# Binder side chains on the β-sheet of a lysozyme inhibitor

An arginine, with two glutamates nearby and a hydrophobic patch alongside, marks the site studied here. The target is a C-type lysozyme inhibitor domain-containing protein from Rhodobacterales, possibly one domain of it, and the binder is an 82-residue helical miniprotein. All structures and changes in binding come from a computational model, not from experimental observation.

Target sequence: MRLKFSAACIVALACASGAMAETNVPVFGKWDCEIMHFSLDGSTYVVSGQKINVKSVEKIADDAWGAEMTDGYRFAMFDVTADSLIWHSPASGDTFECKRLND

Starting binder: EIEEYFKGFGEENIKEFGEALEKDLPELAKEVAENYSLEEVDFMIKMLIVYIWEAKKQGLSQYKPAYEEFLEKLEEIKERKQ

Here is the predicted structure of the unmutated complex.
Amino acid sequence: MRLKFSAACIVALACASGAMAETNVPVFGKWDCEIMHFSLDGSTYVVSGQKINVKSVEKIADDAWGAEMTDGYRFAMFDVTADSLIWHSPASGDTFECKRLND
Amino acid sequence: EIEEYFKGFGEENIKEFGEALEKDLPELAKEVAENYSLEEVDFMIKMLIVYIWEAKKQGLSQYKPAYEEFLEKLEEIKERKQ
């Protein structure tokens, strides 16, 4: 059986080219999670009117991404599609279903 | 019980769950297979992916093999329930 869990190994491919311009990072954008809203790009996370600086946003599996803020706060986003994701905080255990907001 | 490991995280929870998996993986896998729905198993799989990432961020990669082994078991359990 050709098992090896390739999803974890894909992260090691070092696809981190650091490209900044127009990126294919599907978690970037504005999101309505009902109980809260947020926006995210490569530099800024805005939640509840607060701007927080982004340290990194990285792909952690086929449809999952991890974000780390410069202060060490981290959250994850999984089941990512063009118009939906699930937001999760490892620190609190909170999990929210979110829909993309279009301008 | 396995539900306690998903109630909230921090460095201590990553260690505690990792140690439990190192000791009791067959029992924990049996508990999941017998007591949890397909949808619940699918969610656990996604949470384990996040835990592996969080463990790396906390410098706790020593627990990664145990988490990955459990992830493989949950994938097998998911497949059997489909």
């Amino acid at each position: 059986m050709r098992l090896k869990f390739s999803a974890a190994c894909i992260v090691a491919l070092a696809c981190a080219s650091g490209a900044m311009a127009e990126t294919n990072v599907p978690v970037f954008g504005k999101w309505d999670c009902e109980i809260m809203h947020f926006s995210l790009d490569g530099s800024t996370y805005v939640v509840s009117g607060q701007k927080i600086n982004v340290k990194s946003v990285e792909k952690i599996a086929d449809d999952a991404w991890g974000a780390e803020m410069t202060d060490g706060y981290r959250f994850a986003m999984f089941d990512v599609t063009a118009d939906s994701l699930i937001w999760h905080s490892p620190a609190s255990g909170d999990t929210f279903e979110c829909k993309r907001l279009n301008d | 019980e396995i539900e306690e490991y998903f109630k909230g995280f921090g460095e201590e929870n990553i260690k505690e769950f990792g140690e439990a998996l190192e000791k009791d993986l067959p029992e924990l896998a049996k508990e999941v297979a017998e007591n949890y729905s397909l949808e619940e198993v699918d969610f656990m799989i996604k949470m384990l992916i996040v835990y592996i990432w969080e463990a790396k961020k906390q410098g706790l990669s020593q627990y990664k093999p145990a988490y990955e082994e459990f992830l493989e078991k949950l994938e097998e359990i998911k497949e059997r329930k489909q």

Binder helix 3 lies across the target's strands. Binder F43, M47, I49 and V50 cover a nonpolar surface that includes target I60, A61, A76 and F78. Binder W53 hydrogen-bonds to target E58 and rests against I60, G66, A67, R74 and F75, while binder K46, E54 and K57 form salt bridges.

Edited positions always belong to the binder, and their contact partners to the target. Each variant is built from and compared with the running best, initially the starting design. Its edits are carried forward only where stated.

## The charged and nonpolar faces of helix 3

K46->I/E54->K ranks far worse. In the starting design, K46 pairs with target D79 and lies against F78, while E54 pairs with R74 and touches P90. The model cannot place the variant reliably, so its contacts are unknown. Isoleucine cannot form a salt bridge and lysine would bring a positive charge toward R74, so either edit could be responsible.

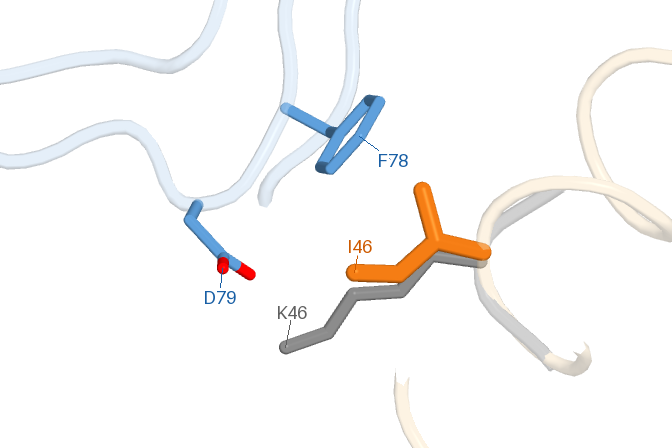
K46->I is overlaid on the earlier pose near target F78 and D79, with the old side chain gray, the new one orange and target residues blue. In every panel, a dashed line is a polar contact in that particular model; the discussion ignores those that don't recur across predictions.

K57->S/E75->M also underperforms in silico by a wide margin. K57 on helix 3 bridges to both E58 and E68 of the target, whereas the short, neutral serine keeps only the contact with R74. On helix 4, E75 merely grazes target F5, and methionine finds no lasting partner. The binder shifts, plausibly because both bridges are gone.

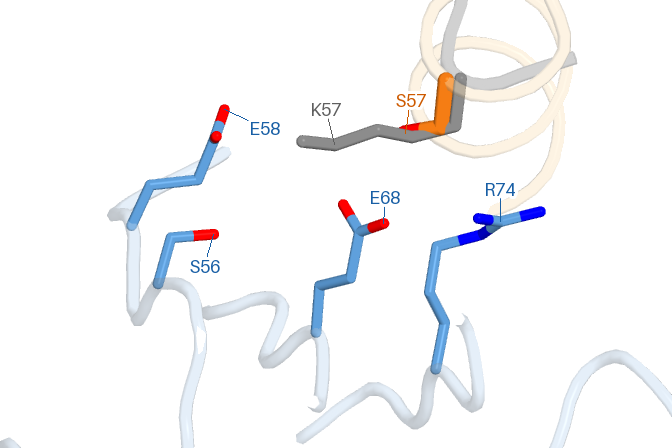
K57->S is shown with target S56, E58, E68 and R74.

I49->L/E75->A is predicted to be damaging. I49 sits against target I60 and A61, but leucine only brushes them, and A75 loses the faint F5 contact. Binder W53 gains some packing against E58. Since leucine matches isoleucine in size, the looser fit may reflect where the side chain branches.

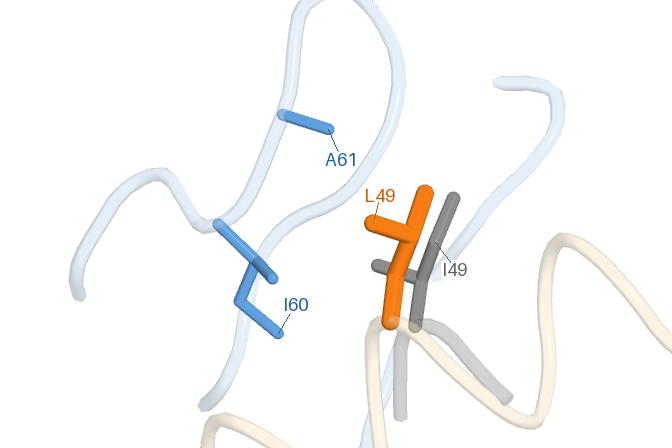
I49->L is shown beside target I60 and A61.

## Helix 4 and the loop beside target P90

Q58->M/L71->K leaves the ranking about unchanged. Position 58 on helix 3 only skims target R74 with either side chain. On helix 4, L71 rests on target F5 and lysine does not, while binder G10 gains a backbone hydrogen bond to P90. The F5 contact appears dispensable, unless that new bond compensates for it.

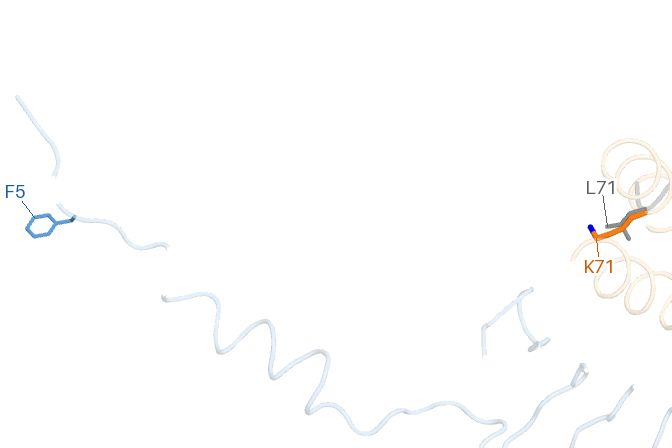
L71->K is shown with target F5.

G8->S/F9->T is predicted to be tolerated, with no clear gain. Loop position 8 stays marginal, grazing target P90 and A91 instead of P90 and S92. T9 retains the packing and backbone hydrogen bond that F9 makes with P90, and adds a second hydrogen bond to that backbone. Binder E54 also settles against R74. A small polar residue can apparently stand in for the ring here.

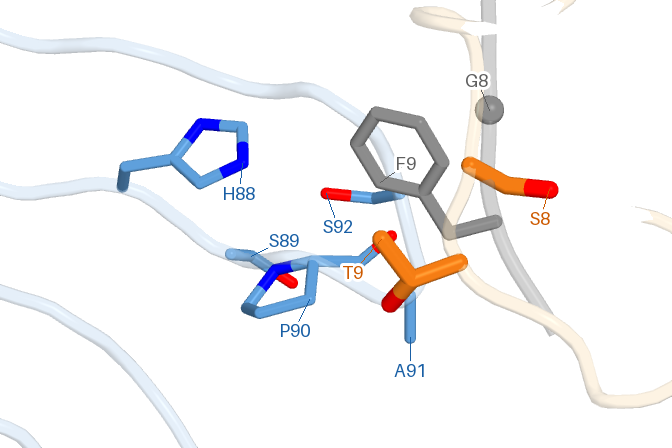
F9->T and G8->S are shown beside target H88, S89, P90, A91 and S92.

## The middle of helix 3 and its surroundings

The ranking falls steeply with I49->Q/E54->K. No dependable pose emerges. Glutamine would put a polar amide where I49 covers target I60 and A61, and lysine again replaces the acid that pairs with R74. Both are plausible mismatches, and this variant cannot separate them.

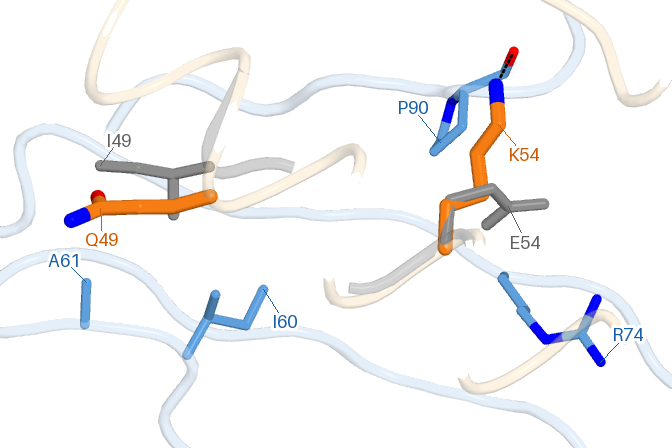
E54->K and I49->Q are shown with target I60, A61, R74 and P90.

F9->L/V50->I performs about as well in silico as the running best. L9 loses the backbone hydrogen bond and only brushes target P90 and A91. V50 contacts A76, and the larger isoleucine extends to F78 and H88 as well. A loss in the loop may offset a gain on the helix, or both may matter little.

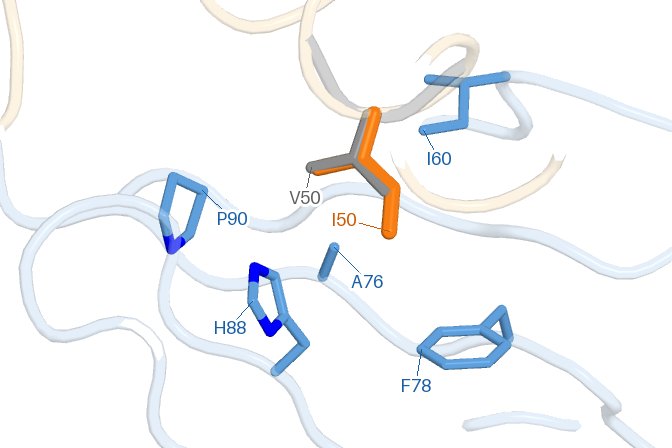
V50->I is shown with the old binder overlaid on the new pose, among target I60, A76, F78, H88 and P90.

E54->Q/L71->D ranks far worse. The model finds no trustworthy placement. Glutamine preserves the length of E54 but lacks the charge for a salt bridge with target R74. Position 71 has already accepted lysine, which makes E54->Q the likelier cause, although aspartate could disturb helix 4 in its own way.

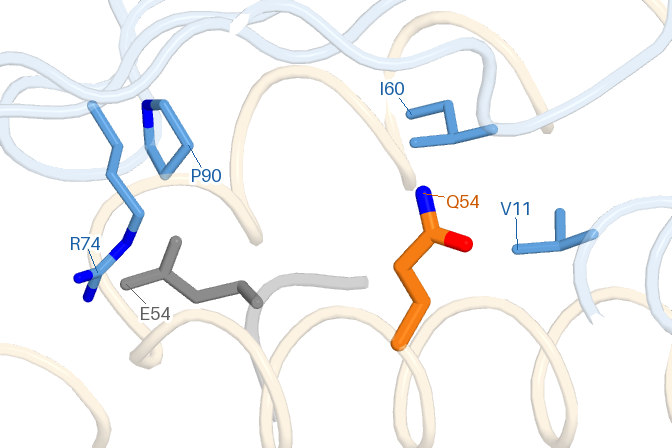
E54->Q is overlaid on the earlier pose, with target V11, I60, R74 and P90.

## Helix 3 from target F78 to the glutamates

For K46->I/K57->S, the predicted damage is large. I46 still lies against target F78 and S57 against R74, but the salt bridges to D79, E58 and E68 all vanish. The remaining packing seems a poor substitute for pairing with these acids.

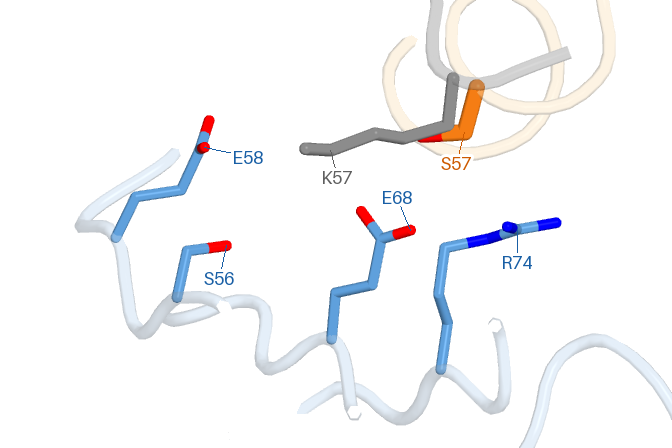
K57->S is shown among target S56, E58, E68 and R74.

K46->F/V50->I underperforms in silico. F46 contacts target F78 and H88 but gives up D79, and I50 moves from A76 to H88 and P90 as the pose shifts. Binder F43 and M47 both lose F78, and M47 also loses H88, although binder K56 gains a bridge to E58. Because V50->I was tolerated earlier, the likelier problem is the new ring, which removes a charge and may displace its neighbours.

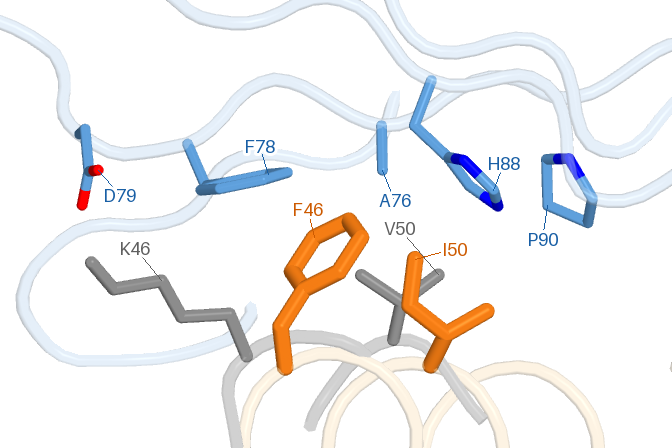
V50->I and K46->F are shown with target A76, F78, D79, H88 and P90.

F43->L/L71->A ranks worse. F43 spans target F78 and T95, whereas leucine reaches only F78, and A71 leaves F5. Binder M47 also loses F78, and W53 loses F75. The smaller side chain at 43 may seat helix 3 less well, although the edits are not tested separately.

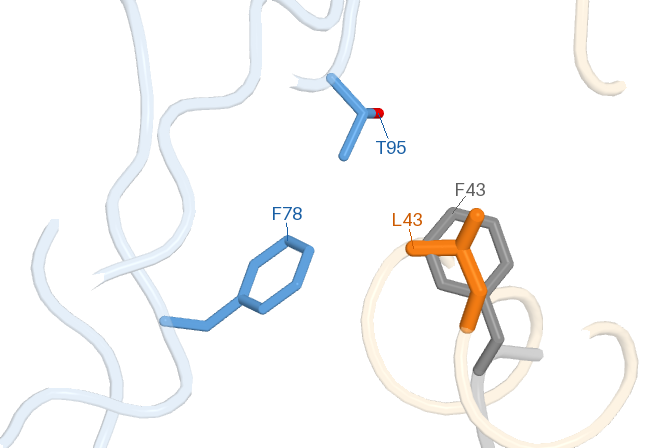
F43->L is shown beside target F78 and T95.

## The loop and the core of the contact helix

F9->M/Y51->H is predicted to be advantageous, and both edits enter the running best. M9 stays against target P90 without the backbone hydrogen bond. Position 51 on helix 3 has no lasting target contact as either residue. Elsewhere, binder V50 now meets F78 and P90, K57 adds packing against E68, and F43 leaves F78. The benefit may come from a subtle reseating of the helix, but neither edit can be credited alone.

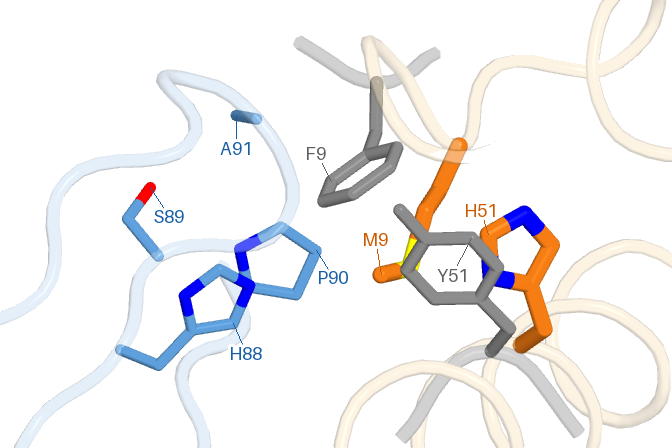
F9->M and Y51->H are shown with target H88, S89, P90 and A91.

Against this new running best, I49->L/E54->D ranks far worse. L49 again only grazes target I60 and A61. The shorter D54 keeps the R74 bridge and the P90 contact but no longer packs against R74. Binder V50 loses F78 and P90, and W53 loses F75, while F43 regains F78 and K46 adds contacts with D63 and D79. Keeping the charge is not enough here, which suggests that side-chain reach and shape also matter.

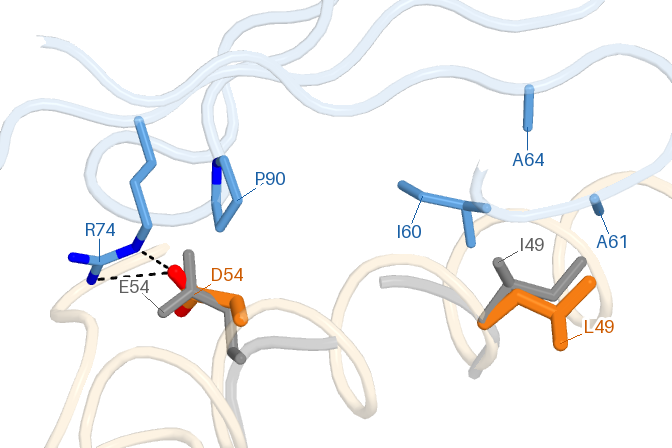
E54->D and I49->L are shown with target I60, A61, A64, R74 and P90.

M9->F/L48->V outperforms the running best in silico and replaces it. The restored F9 rests on target P90, as methionine did, and position 48 on helix 3 has no persistent target contact before or after. Binder M47 loses F78, and binder D42 approaches the like-charged D79. These contacts do not explain the gain.

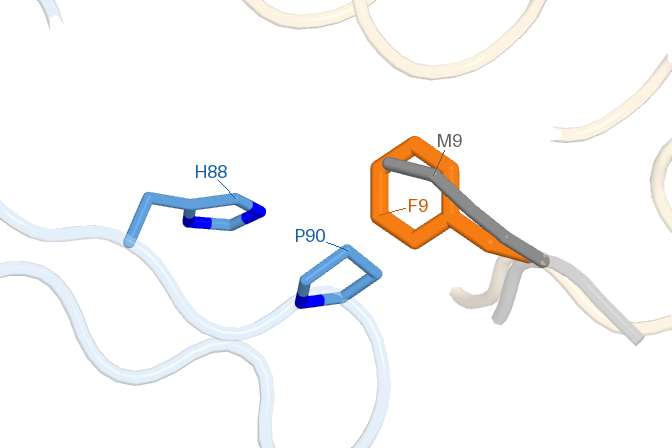
M9->F is shown beside target H88 and P90.

## Target R74, D79 and their neighbours

V50->D/E54->D is predicted to be severely damaging. V50 lies against target F78 and P90, but aspartate keeps only P90. D54 retains the R74 bridge while losing P90, and the binder shifts. A carboxylate probably suits the nonpolar patch poorly, and the shorter acid at 54 may add to the cost.

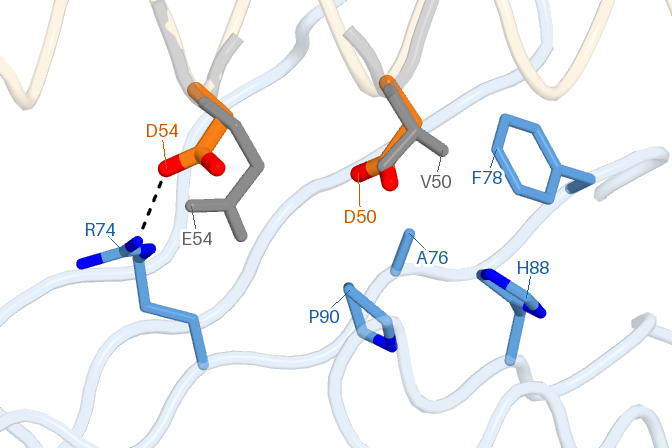
V50->D and E54->D are shown with target R74, A76, F78, H88 and P90.

Y36->F/K46->R underperforms in silico. Loop position 36 makes no sustained target contact in either form. R46 preserves both the F78 packing and the D79 bridge of lysine, and binder E54 loses P90. The contacts explain little, and either the bulkier arginine or the missing tyrosine hydroxyl could be responsible.

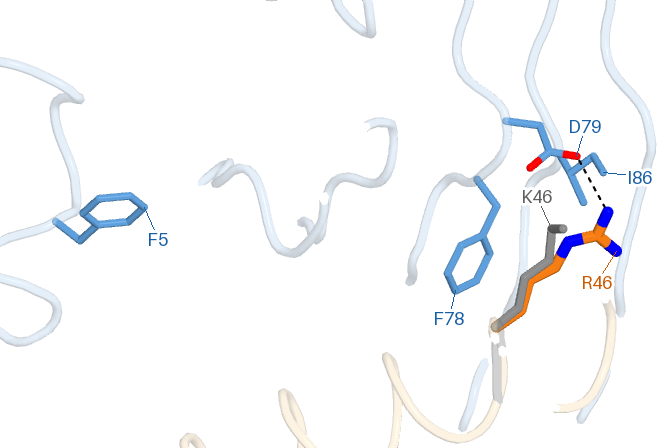
K46->R is shown with target F5, F78, D79 and I86.

E54->R/K56->L ranks far worse. R54 still touches target P90 but cannot pair with R74, and L56 on helix 3 drops the faint contact of K56 with E58. Binder I49 loses F78 and K57 loses its packing on E68, although M47 regains F78. Charge reversal beside R74 is the probable cause, consistent with the lysine variants.

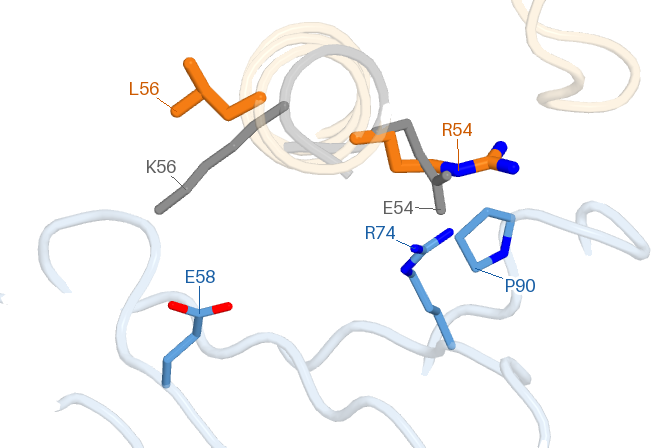
E54->R and K56->L are shown with target E58, R74 and P90.

## The interface as a whole

The overall best design comes from the M9->F/L48->V variant. It ranks far better than the start and has a confidently modelled interface. Its net edits are L48->V/Y51->H, neither of which makes lasting contact with the target, so their effect is presumably indirect.

Final binder: EIEEYFKGFGEENIKEFGEALEKDLPELAKEVAENYSLEEVDFMIKMVIVHIWEAKKQGLSQYKPAYEEFLEKLEEIKERKQ

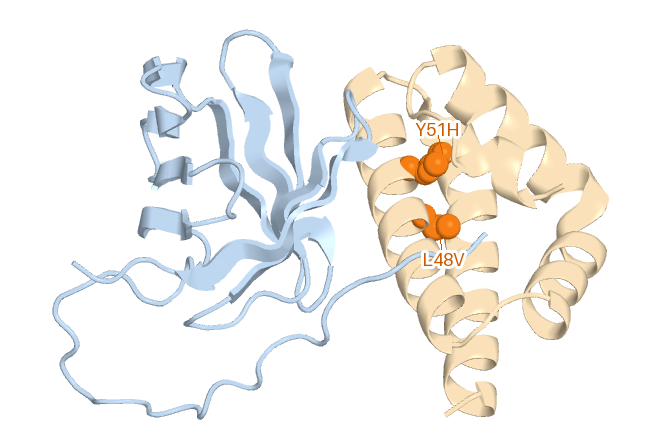
The whole final complex is shown with the target pale blue, the binder pale orange and the side chains that differ from the start as orange spheres.

The predictions favor a helix with a nonpolar centre flanked by matched charges. The clearest preference is for glutamate at binder position 54, facing target R74: every variant that shortens, neutralizes or reverses it ranks far worse, though always alongside another edit. Lysine is favored at 57, for target E58 and E68, and at 46, for target D79 and F78.

In the centre, the model favors isoleucine at binder 49 against target I60 and A61, and valine or possibly isoleucine at 50 near target F78 and P90. Binder W53 makes broad contacts but is never varied, and phenylalanine is the safer choice at 43. Binder loop position 9 accepts varied side chains beside target P90.

The predictions argue against polar or charged groups at binder 49 and 50, against losing the salt bridges, and against assuming that similar residues are interchangeable at 46, 49 or 54.